# Fitting an antibody to a charged site on acyl-CoA thioesterase

This site on an acyl-CoA thioesterase from Hyphomicrobiales posed a mixed chemical problem. Its strands, loops and helix scattered small nonpolar patches among charged and polar groups, so a binder had to cover the patches while replacing the hydrogen bonds those groups made with water.

Target sequence: MTVTTERPSRDAFPAKTIQTLRYNDMDTAGHVNNAVYATLFEAGRVPLLYNPEQEMPPAGCHFSIVRLTINFLAETTWPGEVTIGTAVTRIGNSSADLFQAIFDGDRCCATAENVIVLTDSTTRKSTKLPDHARAWLQTLMLQEQG

Starting antibody Fv: VH: QVQLQESGPGLVKPSETLSLTCTVSGFSLTKYDLHWVRQAPGKGLEWLGVIETGGSAWYNTPFTSRLTISVDTSKNQFSLKLSSVTAADTAVYYCARSGSLNFDHWGQGTLVTVSS VL: EIVLTQSPDFQSVTPKEKVTITCRASQSVYTILHWYQQKPDQSPKLLIKHATTLLSGIPSRFSGSGSGTDFTLTINSLEAEDAATYYCQQIGVSDYTFGQGTKLEIK

Modelled complex:
């Protein structure tokens, strides 16, 4: 069974981050600038990937984003806040895929697909995810709607 | 339908290179990691290696010097090359995919015999 | 390297009985342990992912339990079609690893 990712529900996401929109986020048409969405998606990833209680990132490593694809689905305006849902959709040896969505209330305004790679900070090459990192990412898998 | 199918020669001579291709359909190569697993006759399953969605390959430790896995996304294919084969490399070779650290779809397998 | 040791290696079983297969890991694998069924001359089939989650289409008589190092696959009320070899599988820092297999035959 596959989880639907085109227009996900808010409840499918194990992690949610609230961000307050800023006046400076608006473009000349009065809507959130498309470039700002990348920053909002980043705010959703950071608490998962930079989480000291989970030893993330693993010692001596950092995460690199190697692909980010954003789908813009509906407009959002200041003032207000949005919720960024973040979930894992694939875990590999050194990489993981994340799926994210931005909600204005219950309305999904944008989605993103991300590929992250664990990188050794000294060699600057990809390195295998240690077991605790894989276990943490497993807890963040996208929920099936049942 | 998700499908994976192995192809290649069924007989390889010792010291030569075993070369197999897996053709995939019904899923995006950008969303799943692609693996080779083998099973010697009467024996258990042995993981050989993976090529991840971004093109990085990782190999089981005993095979790091002999094994190459590559992908051709334009043909929906990925391949295995195992050099310097011996009779110990006789096995059924499976291709498989993973998304969350397990193998949810497998090919049929192809028997490769290493013999003079 | 993490070694997965299954028990038993072989079991002859009567239909309708409960069957328990164990998998012990040499180090903790958390819940990242999966179970496969392989019937003669067929590819393995994923039954249970992440220790306890039954895949869609797998009969409810199959269940999995455990975490850390000790894991169990249970077949409640065995059917004749369940005669197969069963494998556990994990991924550790080094490599993906399978247990040696447990063969079930029907009496």
């Amino acid at each position: 069974m596959t989880v639907t990712t085109e227009r996900p529900s808010r409840d499918a996401f194990p992690a949610k981050t609230i961000q307050t929109l800023r006046y400076n986020d608006m473009d000349t048409a009065g809507h959130v600038n498309n470039a700002v969405y990348a920053t909002l998606f980043e705010a959703g990833r950071v608490p998962l990937l930079y989480n000291p209680e989970q030893e993330m990132p693993p010692a001596g490593c950092h995460f690199s984003i190697v692909r980010l694809t954003i789908n813009f689905l509906a407009e959002t305006t200041w003032p207000g806040e949005v919720t960024i849902g973040t979930a894992v959709t694939r875990i590999g040896n050194s990489s993981a895929d994340l799926f994210q969505a931005i909600f204005d209330g219950d309305r999904c305004c944008a989605t993103a697909e991300n590929v992250i790679v664990l990188t050794d900070s000294t060699t600057r090459k990809s390195t295998k995810l240690p077991d605790h990192a894989r276990a943490w990412l497993q807890t963040l898998m996208l929920q099936e709607q049942g | 339908q998700v499908q994976l199918q192995e192809s290649g020669p069924g007989l390889v001579k010792p010291s030569e290179t075993l070369s197999l291709t897996c053709t995939v359909s019904g899923f995006s190569l950008t969303k799943y990691d692609l693996h080779w697993v083998r099973q010697a006759p009467g024996k258990g399953l042995e993981w050989l290696g993976v090529i991840e969605t971004g093109g990085s390959a990782w190999y089981n430790t005993p095979f790091t010097s002999r094994l190459t896995i590559s992908v051709d996304t334009s043909k929906n294919q990925f391949s295995l090359k195992l050099s310097s084969v011996t009779a110990a490399d006789t096995a059924v070779y499976y291709c498989a995919r993973s998304g969350s650290l397990n193998f949810d779809h497998w090919g049929q397998g192809t028997l490769v015999t290493v013999s003079s | 390297e993490i070694v997965l040791t299954q028990s038993p290696d072989f079991q002859s079983v009567t239909p309708k009985e409960k069957v328990t297969i164990t998998c012990r890991a040499s180090q903790s694998v958390y819940t990242i342990l999966h179970w496969y069924q392989q019937k003669p001359d067929q590819s393995p089939k994923l039954l249970i992912k992440h220790a306890t989650t039954l895949l869609s289409g797998i009969p409810s008589r199959f269940s999995g339990s455990g975490s850390g190092t000790d894991f169990t696959l249970t077949i409640n009320s065995l059917e004749a079609e369940d005669a197969a070899t069963y494998y556990c599988q994990q991924i550790g820092v080094s490599d993906y690893t399978f247990g040696q297999g447990t063969k079930l035959e029907i009496k």

H: and L: mark the antibody's heavy and light chains, each numbered sequentially; unprefixed residues belong to the target. All structures and binding effects here were computed and would need experimental confirmation.

## 1. L:V93S

In CDR-L3, L:V93 rested against P130 and hydrogen-bonded through its backbone to D131. The swap to serine was predicted to be favorable, and this design replaced the start as the incumbent, the best so far. Serine kept the backbone bond and gave up the P130 contact. A small polar group may have better suited the neighboring aspartate.

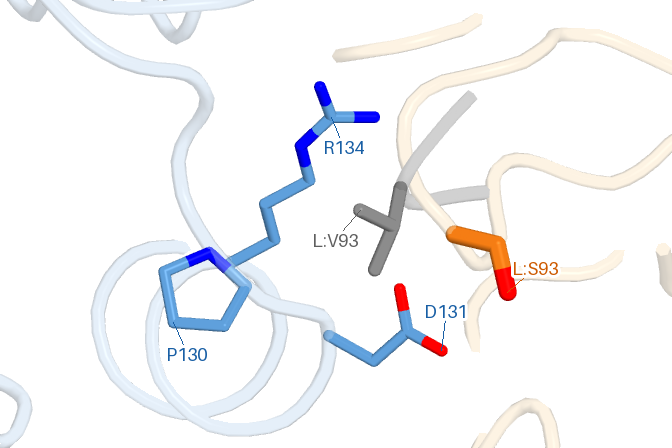
L:V93S near P130, D131 and R134, with the old side chain gray, the new one orange and target residues blue. Here and below, any dashes link polar atoms that lie close in one sampled model; some don't hold up in repeat predictions, and the text doesn't count them.

## 2. H:L101I

H:L101, in CDR-H3, lay against I91 and R134. With isoleucine there, predicted binding was severely compromised, and leucine stayed. No reliable bound arrangement emerged. Branching closer to the backbone may have spoiled a snug fit.

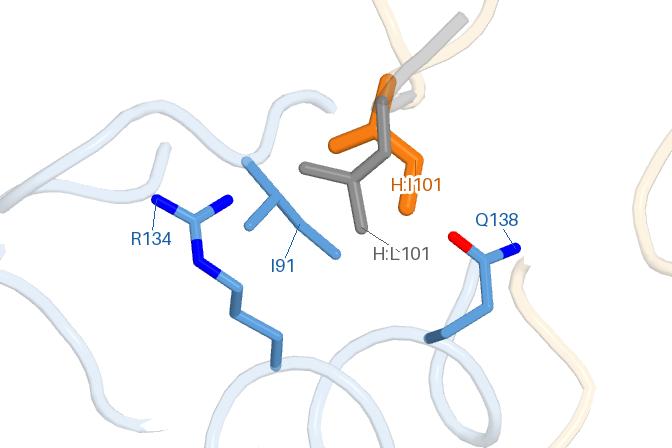
H:L101I beside I91, R134 and Q138.

## 3. H:D33I

H:D33, in CDR-H1, formed a salt bridge with R90. Set against the incumbent, the isoleucine variant was modelled as a far weaker binder and was dropped. Its placement was uncertain, plausibly because a hydrocarbon could not balance the arginine's charge.

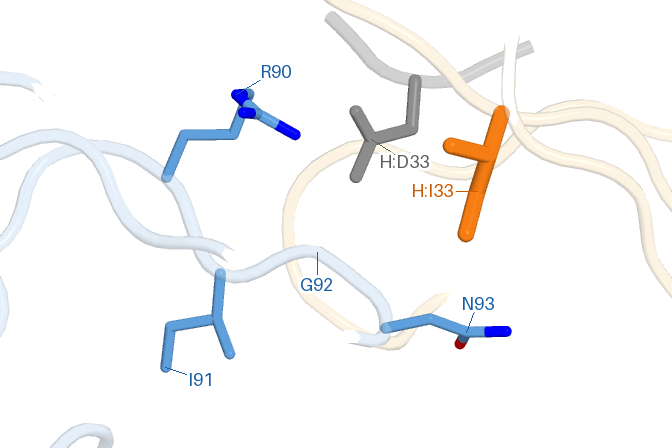
H:D33I near R90, I91, G92 and N93.

## 4. H:S100K/L:Y96K

H:S100 in CDR-H3 touched M141, while L:Y96 in CDR-L3 grazed N93. The double variant's affinity was estimated to be far below the incumbent's, and neither swap was kept. No dependable complex was obtained. Two added positive charges may have suited this arginine-bearing surface poorly, though either swap could have been responsible.

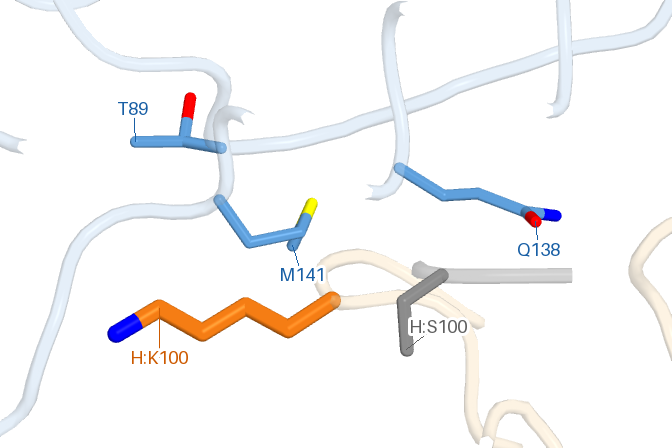
H:S100K near T89, Q138 and M141.

## 5. H:W58S

In CDR-H2, H:W58 covered N93, S94, T127 and K128. Substituting serine gave a much looser predicted binder, so tryptophan remained. The antibody could not be placed convincingly, suggesting that serine was too small to span these loops.

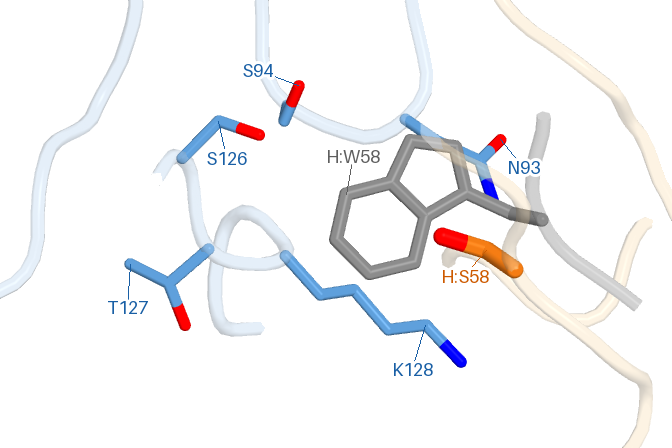
H:W58S alongside N93, S94, T127 and K128.

## 6. H:G54I

H:G54, also in CDR-H2, had no consistent contact with the target. The computed effect of isoleucine was a large improvement, making this design the incumbent. The new side chain lay against S95 and V117, probably covering surface that glycine had left open. Elsewhere, L:S93 gained contact with P130, a hydrogen bond to D131 and a backbone bond to K128.

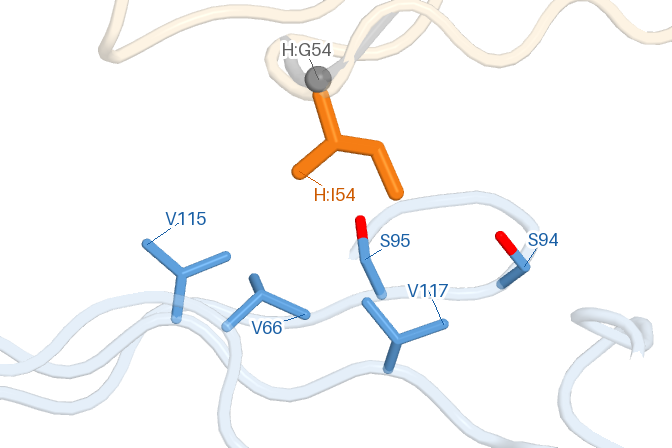
H:G54I near S95, V115 and V117.

## 7. L:I32E/L:S93Y

L:I32 in CDR-L1 leaned on R134, while L:S93 engaged K128, P130 and D131. The pair of swaps was predicted to be strongly unfavorable and was discarded. Glutamate touched Q138 instead, and tyrosine met D131 without serine's hydrogen bonds. Some bonds appeared elsewhere, but H:G99 lost its backbone pairing with I91, and L:Y30 left D131 and H132. Together the swaps apparently shifted the interface.

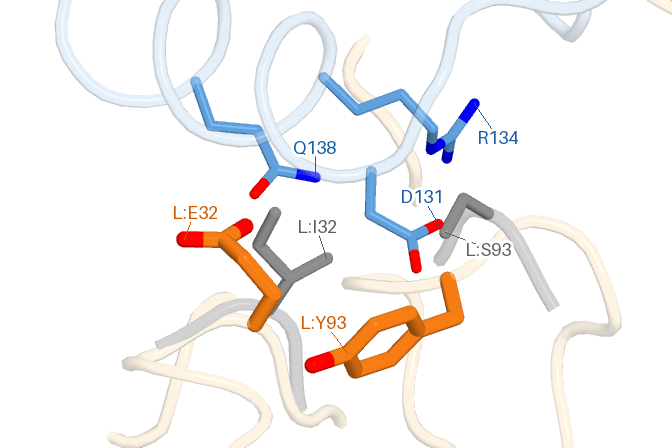
L:I32E/L:S93Y near D131, R134 and Q138, with the old binder laid onto the new pose.

## 8. H:E52Q/H:I54G

H:E52 in CDR-H2 hydrogen-bonded to the backbone of N93, S94 and S95 and to both serine side chains; H:I54 covered S95 and V117. With both swapped, binding was expected to suffer greatly, and the incumbent stood. No trustworthy binding geometry emerged. Design 1 had docked with H:G54, which suggested that losing the glutamate, a stronger hydrogen-bond acceptor than glutamine, did harm of its own.

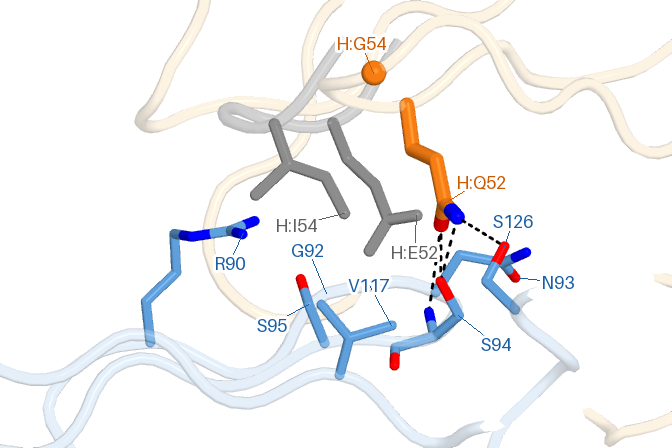
H:E52Q/H:I54G near N93, S94, S95 and V117.

## 9. H:V50E/L:G92L

H:V50 in CDR-H2 only brushed N93, and L:G92 in CDR-L3 bonded to R134 through its backbone. The variant was modelled as a stronger binder and became the incumbent. Glutamate hydrogen-bonded to N93, while leucine kept the backbone bond and nestled against D131, R134 and A135. L:Y96 and the backbone of L:I91 gained bonds to R134, as L:I32 traded R134 for Q138 and L:Y30 left D131 and H132. Either swap, or both, could have supplied the gain.

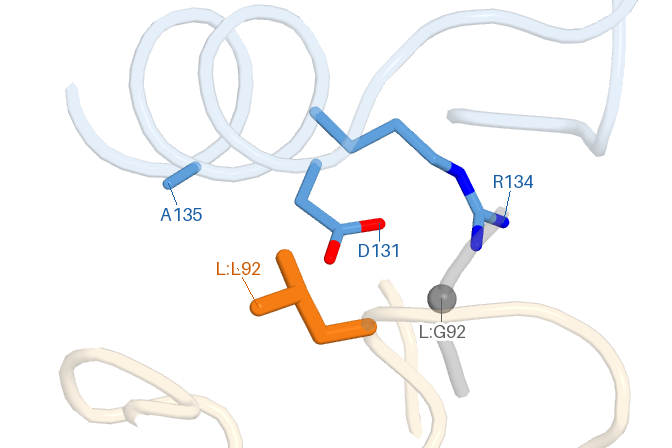
L:G92L beside D131, R134 and A135.

## 10. H:G99S/L:Y96L

H:G99 in CDR-H3 paired backbone to backbone with I91, and L:Y96 now hydrogen-bonded to N93 and R134. Estimated affinity fell below the incumbent's, so both swaps were dropped. Serine preserved the pairing, but leucine made no lasting contact, and nearby packing thinned despite new bonds elsewhere. Losing the tyrosine's hydroxyl was a plausible cause, although the serine could not be excluded.

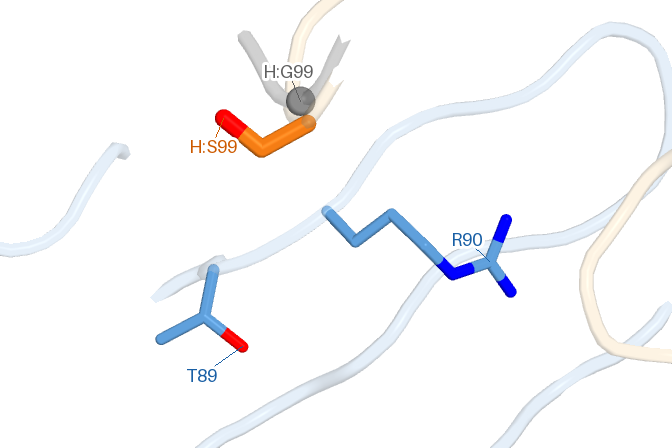
H:G99S near T89 and R90.

## 11. L:L92D

L:L92 sat against the helix at D131, R134 and A135. Aspartate there gave a looser predicted binder, and leucine was retained. Of this position's contacts, only the backbone bond to R134 survived, and no salt bridge to the arginine formed. Lost nonpolar packing and repulsion from D131 were likely reasons.

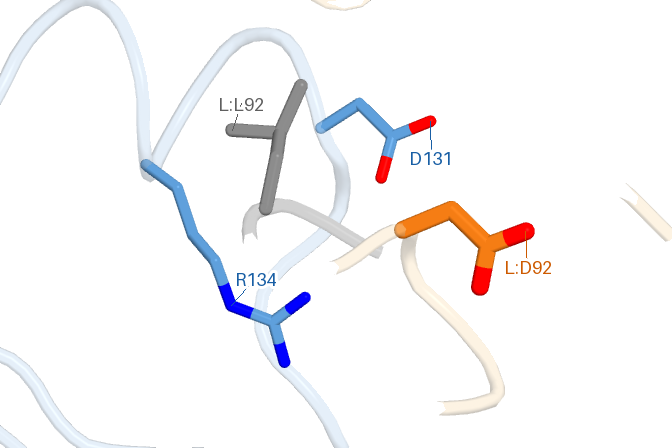
L:L92D near D131 and R134, with the old binder laid onto the new pose.

## 12. L:I91V

L:I91 in CDR-L3 held R134 by a backbone hydrogen bond. The computed effect of shortening it to valine was neutral, leaving the incumbent in place. Valine kept that bond, which presumably did not need the extra carbon.

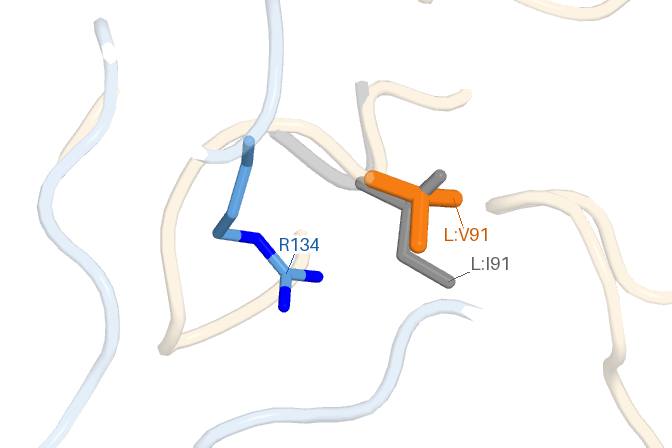
L:I91V beside R134.

## 13. L:Y30D

L:Y30 in CDR-L1 by now touched only A135. The swap was predicted to have essentially no effect and was not carried forward. Aspartate made the same contact, suggesting that the ring contributed little in this setting.

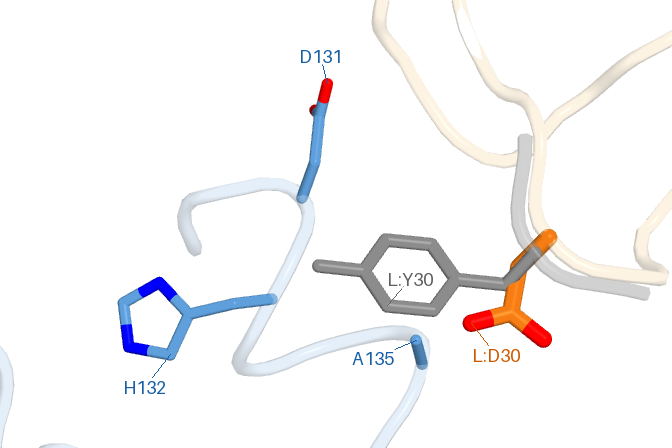
L:Y30D near D131, H132 and A135.

## 14. H:W58F

In the incumbent, H:W58 spanned N93, S94 and K128. With phenylalanine, expected binding was virtually untouched, and tryptophan stayed. The smaller ring lost S94 but still reached N93 and K128. Read alongside the serine variant, this suggested a need for bulk that either ring could meet.

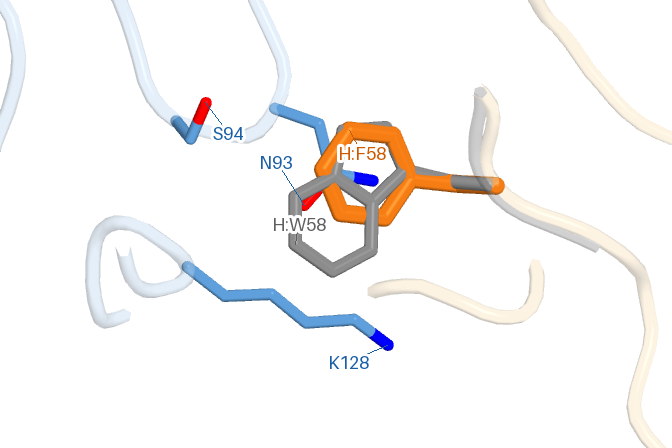
H:W58F alongside N93, S94 and K128.

## What the target wants from a binder

Design 9 was the overall best. It carried H:V50E/H:G54I/L:G92L/L:V93S and was predicted to bind far better than the start, with a confidently modelled interface.

Final sequence: VH: QVQLQESGPGLVKPSETLSLTCTVSGFSLTKYDLHWVRQAPGKGLEWLGEIETIGSAWYNTPFTSRLTISVDTSKNQFSLKLSSVTAADTAVYYCARSGSLNFDHWGQGTLVTVSS VL: EIVLTQSPDFQSVTPKEKVTITCRASQSVYTILHWYQQKPDQSPKLLIKHATTLLSGIPSRFSGSGSGTDFTLTINSLEAEDAATYYCQQILSSDYTFGQGTKLEIK

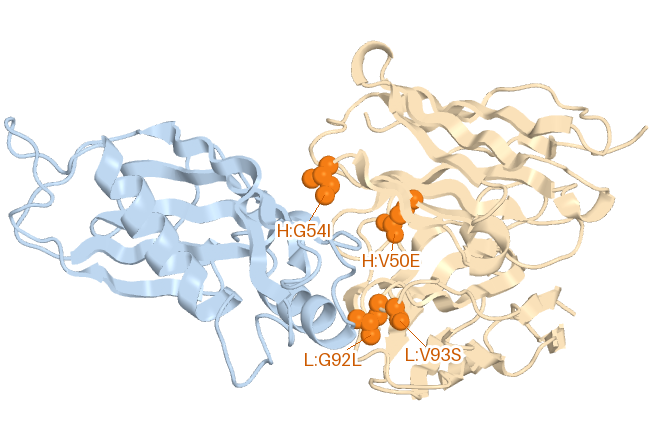
The whole final complex, with the target pale blue, the binder pale orange and side chains that differ from the start as orange spheres.

On the heavy chain, the predictions favored acids at H:33, facing R90, and H:52, facing N93 to S95. Around them they preferred well-fitted nonpolar groups: isoleucine at H:54, an aromatic ring at H:58 and leucine at H:101. Along the helix they favored leucine at L:92 and serine at L:93. Glutamate at H:50 and tyrosine at L:96 supplied hydrogen bonds, though both were assessed only in paired swaps. L:30 and L:91 each tolerated the one change tried.

The predictions argued against removing the acids at H:33 and H:52, shrinking H:58 to serine, moving the branch point at H:101 or placing an acid at L:92. They also disfavored the paired lysines at H:100 and L:96, and glutamate at L:32 combined with tyrosine at L:93.